Nanobody substitutions against a phage tail assembly protein

The target is a phage tail assembly protein from Bradyrhizobium.

Target sequence: MSDTKFKLSKALQTHSGEVSELTLKEPTARLFVAHGEPFKIRVITNADESQNVEYDFDNAKMVKFLAGMVEPKVDDLIIGGLRASDYLSLRMRAAEVIIGITGTDPTQPSAA

Starting nanobody, numbered sequentially like the target: QVQLVESGGRLVQTGGSLRLSCAASGDVGLILMTGWFRQAPGKEREFVAAITAKAGTEYYADSVAGRFTISRDNAKNTVALQMNSLKPEDTAIYYCAARLILSRNREFGYWGQGTQVTVSS

Predicted starting complex, target first:
């Protein structure tokens, strides 16, 4: 599956009805051109020389990215109304889509 | 650098269950995704399942969906594959693989040695 499904803990109310699940899609280049980068990654070297990463989110830009990445379509104002716990989880999923696969779903058949 | 060691592969009968484990060491904080791949004799290696390090998003191949469950234990730096309702077609060498956040080629760049799973009829 090229898409990532996300179940909301509290449904969103939209003009088209209640939404309790969002599907994340690969962002297009247009989102980056319009909004810039929604987060940055920093590599941290620990005292024992092991490495970790930290995510520095720009939440205002992240909301714009989520509005452009989800189905069914909901605008950024509605995304801003998510329960905070849902938003924090969803933004991390979106970040992993942006970094890692960019539309590749490992469960899909090989396209060769 | 990341090292991966699989364990748990063995002979099991059709309909049985088996749990594989993958222990990661080294720069484990750089892992974006850990997954399982398998290769049967004479066949190409195929994707089985994967889980992301931060969000815990799970991915499954269609052939195992509903039968296999991937899980993680970040405190122990392990990823497990619970395999239920096993079929002879699941017979393969199972490899743990990791993809790091800073990987340039977007491929799984780190691989374990593999563990043999054999499902007898």
């Amino acid at each position: 599956m090229s898409d990532t499904k996300f179940k909301l803990s509290k449904a969103l109310q939209t003009h088209s009805g209640e939404v309790s699940e969002l599907t994340l899609k690969e962002p297009t280049a247009r989102l980056f051109v319009a909004h810039g980068e929604p987060f940055k990654i920093r590599v941290i070297t620990n005292a024992d020389e092991s490495q970790n990463v930290e995510y520095d989110f720009d939440n205002a830009k992240m909301v714009k990215f989520l509005a452009g990445m989800v189905e069914p379509k909901v605008d950024d104002l509605i995304i801003g109304g998510l329960r905070a716990s849902d938003y924090l989880s969803l933004r991390m999923r979106a970040a992993e889509v942006i970094i890692g696969i960019t539309g590749t779903d490992p469960t899909q058949p090989s396209a060769a | 650098q990341v090292q991966l060691v699989e364990s748990g592969g063995r002979l099991v009968q059709t309909g049985g269950s088996l749990r594989l484990s993958c222990a990661a060491s080294g720069d484990v904080g750089l892992i974006l995704m850990t997954g399982w791949f398998r290769q049967a004799p004479g066949k190409e290696r195929e994707f089985v399942a994967a889980i992301t390090a931060k969000a815990g998003t799970e991915y499954y191949a269609d052939s195992v969906a509903g039968r296999f469950t991937i899980s993680r234990d970040n405190a122990k730096n392990t990823v497990a594959l619970q395999m239920n309702s096993l079929k002879p077609e699941d017979t393969a060498i199972y490899y743990c693989a990791a993809r790091l956040i800073l990987s340039r080629n977007r491929e799984f760049g780190y691989w374990g040695q593999g563990t043999q799973v054999t499902v007898s009829s």

All structures and binding outcomes here are computed predictions, not measurements.

Step 1. What happens when the binder takes L to S at position 30, A to K at position 55 and T to Q at position 57?

Prediction: The variant ranks far lower than the start, which remains the parent sequence. Binder L30 originally rests against target Q51 and N52, and binder A55 against target M92 and R93. The variant cannot be placed reliably, so its contacts offer no explanation.

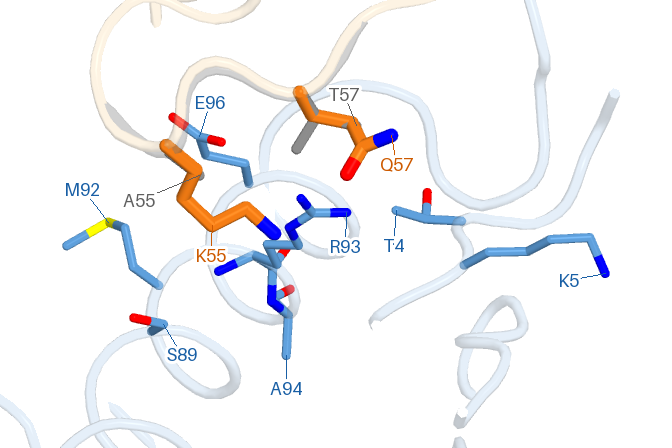
A to K at position 55 and T to Q at position 57, overlaid on the parent pose near target M92, R93 and E96, with old side chains gray, new ones orange and target residues blue. In every panel, a dashed line is a polar contact in that particular model; a bond that most other predictions lack is treated as absent in the text.

Step 2. What about D to E at position 27, T to N at position 52 and K to L at position 54?

Prediction: Binding is far less likely, by the model. In the parent, binder D27 hydrogen bonds to the target Q51 backbone, while binder T52 and the K54 backbone bond to target E96. No dependable structure shows which substitution matters.

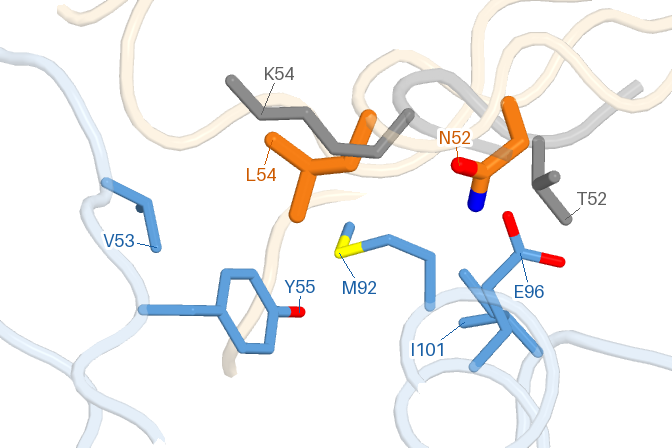
K to L at position 54 and T to N at position 52, near target Y55, M92 and E96.

Step 3. How do L to K at position 30, T to A at position 52 and R to E at position 99 fare?

Prediction: They underperform badly in silico. Alanine lacks the hydroxyl that bonds to target E96, and glutamate reverses a charge beside target G100. Either could contribute, as could replacing the leucine, but the variant's placement is uncertain.

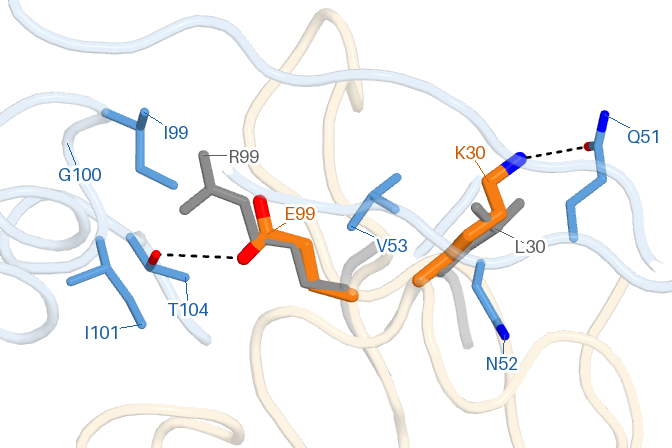
L to K at position 30 and R to E at position 99, near target Q51, N52 and G100.

Step 4. What follows from G to T at position 29, L to N at position 32 and A to Q at position 55?

Prediction: This set ranks far worse. Binder G29 originally grazes target Q51 to V53, and binder L32 and A55 both contact target E96. Again no trustworthy pose emerges, leaving the cause open.

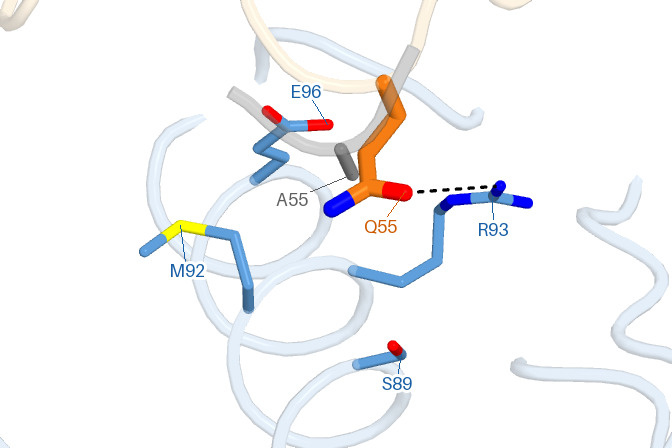
A to Q at position 55, near target M92, R93 and E96.

Step 5. What does M to K at position 33 do?

Prediction: It is expected to help greatly, and joins the parent sequence. In the binder's CDR1 loop, methionine lies against target I101, whereas lysine forms a salt bridge with target D105 and hydrogen bonds to T107 and Q108. The binder shifts, bringing its R99 against target D105 too. A positive charge seems well suited to this acidic spot in the target loop.

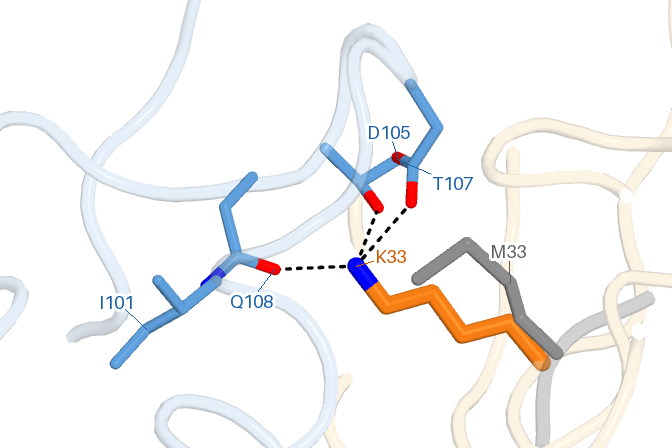
M to K at position 33, near target I101, D105, T107 and Q108.

Step 6. And K to D at position 54?

Prediction: The design ranks lower than its new parent. This CDR2 residue still touches target M92, but loses target Y55 and its own backbone hydrogen bond to target E96 as the pose moves. Aspartate may be too short to replace lysine's packing, and E96 may repel it.

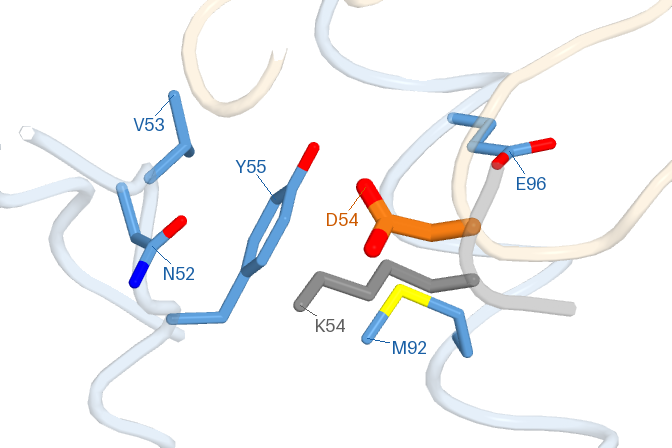
K to D at position 54, near target Y55, M92 and E96.

Step 7. What comes of D to S at position 27, R to K at position 99 and I to W at position 101?

Prediction: The trio outperforms the parent sequence in silico and is carried forward. In CDR3, W101 meets target I41 and V53, where isoleucine touched target I99. Binder K99 keeps the salt bridge to target D105 but lacks arginine's bond to target G100, and binder S27 gives up the bond to target Q51. In the shifted pose, binder G29 and target V53 hydrogen bond backbone to backbone. A closer fit to the target's strands may explain the gain, though no single substitution can be credited.

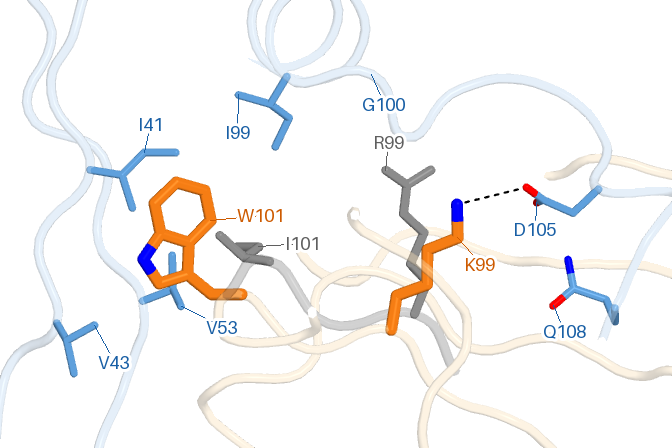
R to K at position 99 and I to W at position 101, near target I41, V53 and D105.

Step 8. How does R to E at position 106 compare?

Prediction: It is expected to hurt. Arginine lies against target I99 and bonds to its backbone, while glutamate touches target S110 instead. The binder moves, and its K33 loses the salt bridge to target D105, so the cost probably extends beyond the substituted site.

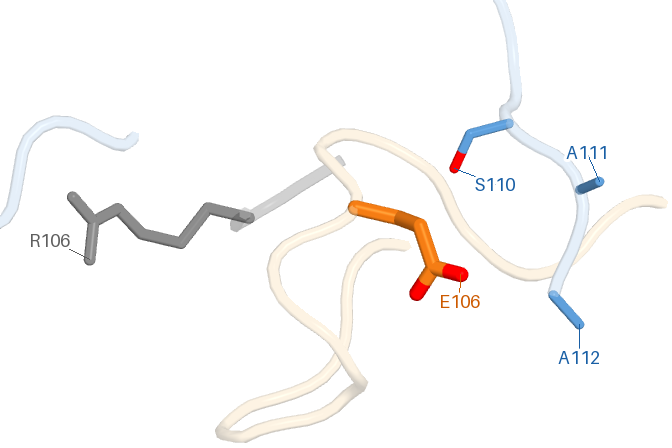
R to E at position 106, with the parent overlaid on the new pose near target S110, A111 and A112.

Step 9. What is the effect of T to Y at position 52?

Prediction: The model makes binding far less likely. Threonine hydrogen bonds to target E96 and touches target I101, whereas tyrosine only leans on E96. The ring may be too bulky here, since the pose shifts and binder G29 loses its bond to target V53.

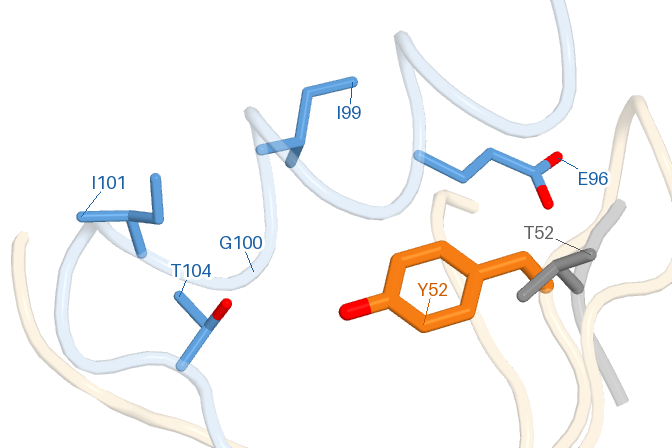
T to Y at position 52, near target E96 and I101.

Step 10. What about L to N at position 30, A to N at position 55 and G to N at position 56?

Prediction: Together they rank far lower. Polar amides replace a leucine contacting target V43, Q51 and N52 and two small residues beside target E96. Lost packing or crowding is plausible, but there is no reliable pose to check.

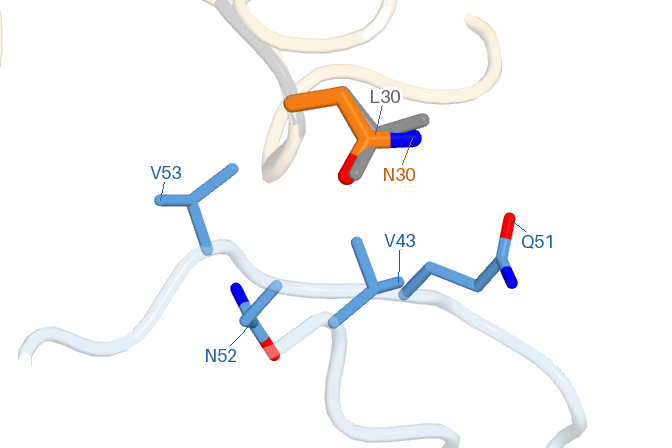
L to N at position 30, overlaid on the parent pose near target V43, Q51 and N52.

Step 11. How does G to S at position 29 fare?

Prediction: It ranks far worse. Serine bonds to the target Q51 backbone and touches N52, but glycine's backbone bond to target V53 disappears, as does binder L32's contact with V53. Even a small side chain appears to obstruct this close approach.

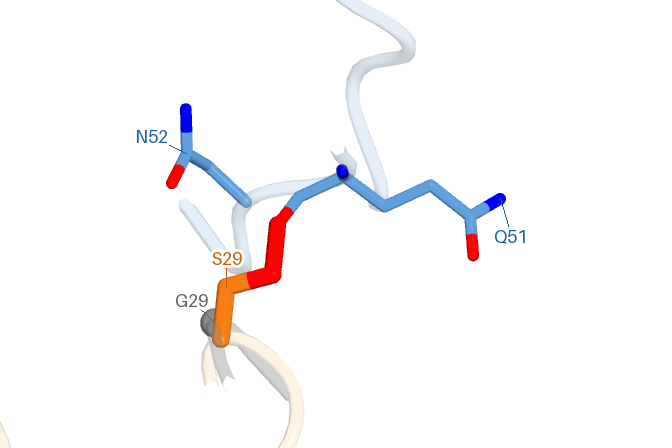
G to S at position 29, near target Q51 and N52.

Step 12. What does F to Y at position 108 do?

Prediction: It ranks about level, and the parent sequence stays. Both rings sit against target D105. Tyrosine adds a hydrogen bond there, while binder R45 loses contact with target S110. An extra hydrogen bond need not bring a net gain.

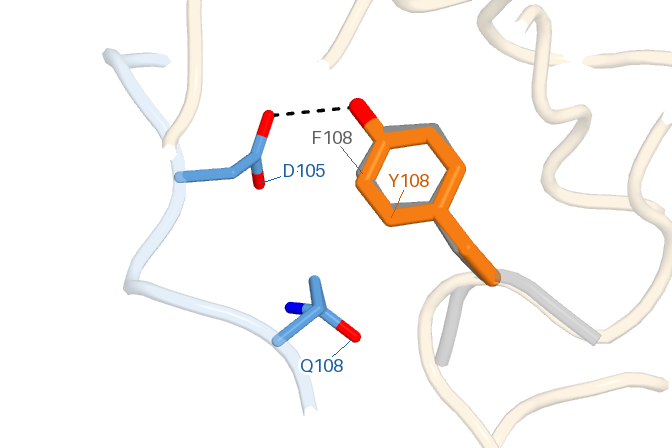
F to Y at position 108, near target D105 and Q108.

Step 13. What happens with G to F at position 29?

Prediction: The variant underperforms heavily in silico. The ring touches target Q51 and N52, but the backbone bond to target V53 is lost, and binder L30 and L32 lose strand contacts. As with serine, side-chain contacts seem a poor exchange for backbone pairing.

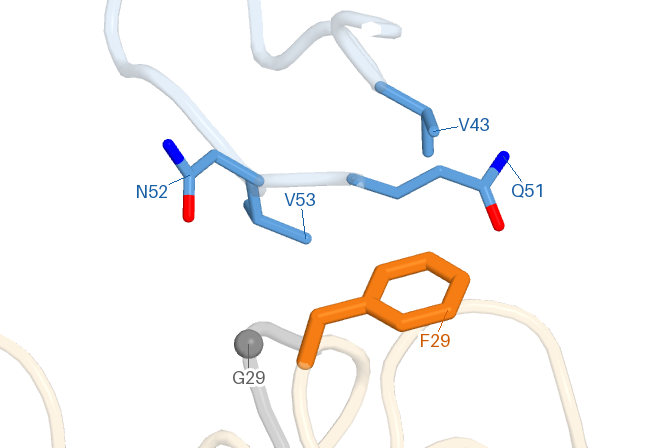
G to F at position 29, near target V43, Q51, N52 and V53.

Step 14. How do G to D at position 29, R to Y at position 106 and F to L at position 108 compare?

Prediction: They are expected to hurt greatly. Binder D29 touches target N52 instead of bonding to V53, and binder positions 106 and 108 let go of target I99 and D105. Binder K33 also loses its salt bridge. These losses cannot be weighed separately.

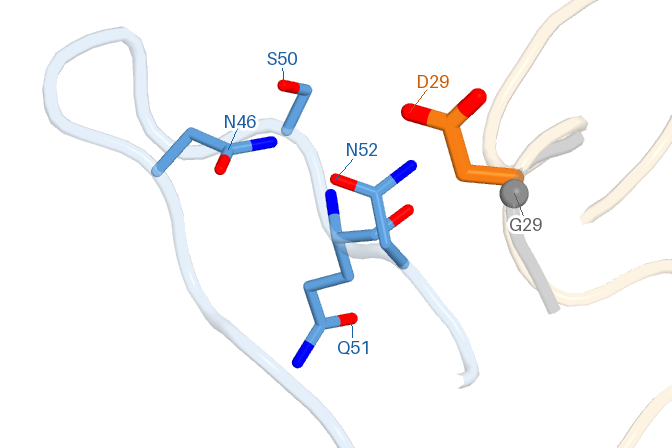
G to D at position 29, near target Q51 and N52.

Step 15. What follows from G to D at position 29, L to F at position 30 and W to Y at position 101?

Prediction: The design ranks far lower. Both new rings contact the target strands, and binder Y101 adds a hydrogen bond to target Y55. Yet the backbone bond to target V53 and binder K33's salt bridge both vanish. Replacing glycine is the likeliest cause, given the single substitutions there.

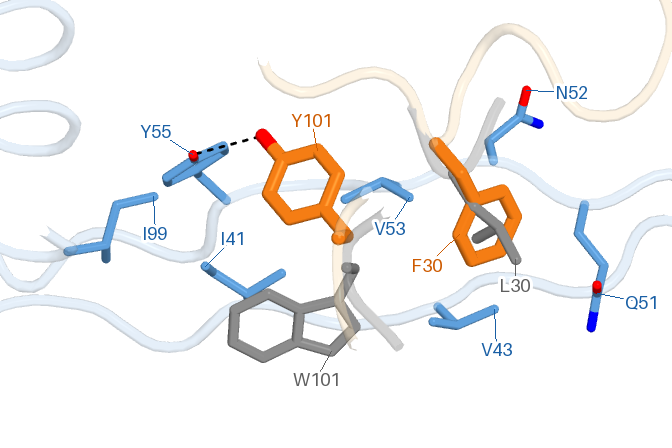
L to F at position 30 and W to Y at position 101, near target I41, V43, V53 and Y55.

Step 16. What comes of L to F at position 30, G to L at position 56 and W to F at position 101?

Prediction: The ranking is about the same, so the parent sequence is kept. Binder F30 retains target V43 and Q51 and trades N52 for V53, binder F101 still covers target I41 and V53, and binder L56 only grazes target E96. The strand surface seems to accept different hydrophobic shapes.

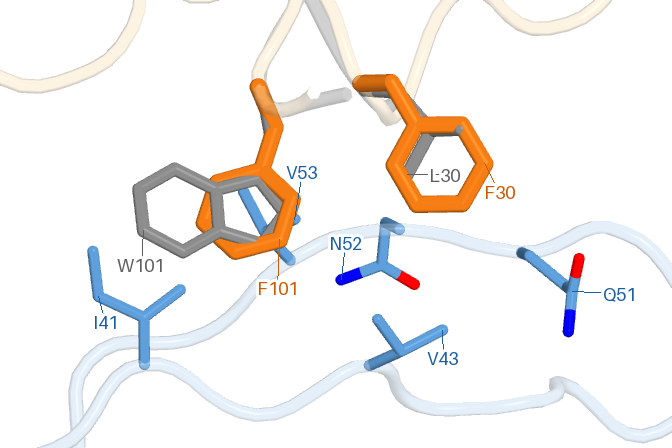
L to F at position 30 and W to F at position 101, near target I41, V43 and V53.

The best design overall comes from step 7 and is far more likely to bind than the start, by the model. It carries D to S at position 27, M to K at position 33, R to K at position 99 and I to W at position 101.

Final sequence: QVQLVESGGRLVQTGGSLRLSCAASGSVGLILKTGWFRQAPGKEREFVAAITAKAGTEYYADSVAGRFTISRDNAKNTVALQMNSLKPEDTAIYYCAAKLWLSRNREFGYWGQGTQVTVSS

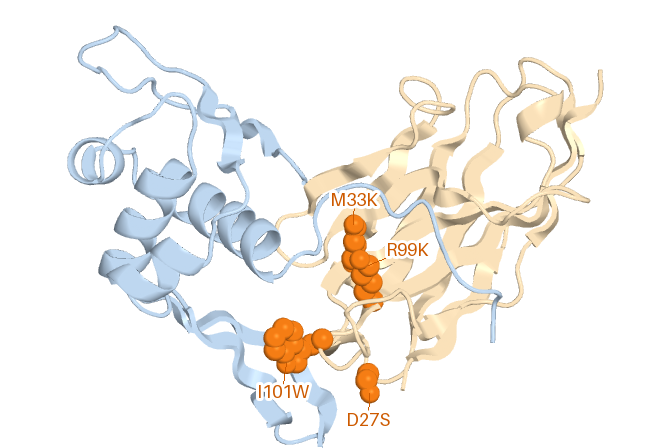
The final complex, with the target pale blue, the binder pale orange and side chains that differ from the start as orange spheres.

Against this target, the predictions favor positive side chains at binder positions 33 and 99, paired with target D105, with the clearest evidence for K33. Along the target strands, they favor glycine at binder position 29 for backbone pairing with target V53, and sizable hydrophobic residues at binder positions 30 and 101 against target I41, V43 and V53. At the target helix, they favor binder T52 bonding to target E96, the long binder K54 against target M92, and binder R106 reaching the target I99 backbone. Either F or Y serves at binder position 108. The predictions disfavor a side chain at binder position 29, a bulky ring at 52 and acidic residues at 54 or 106.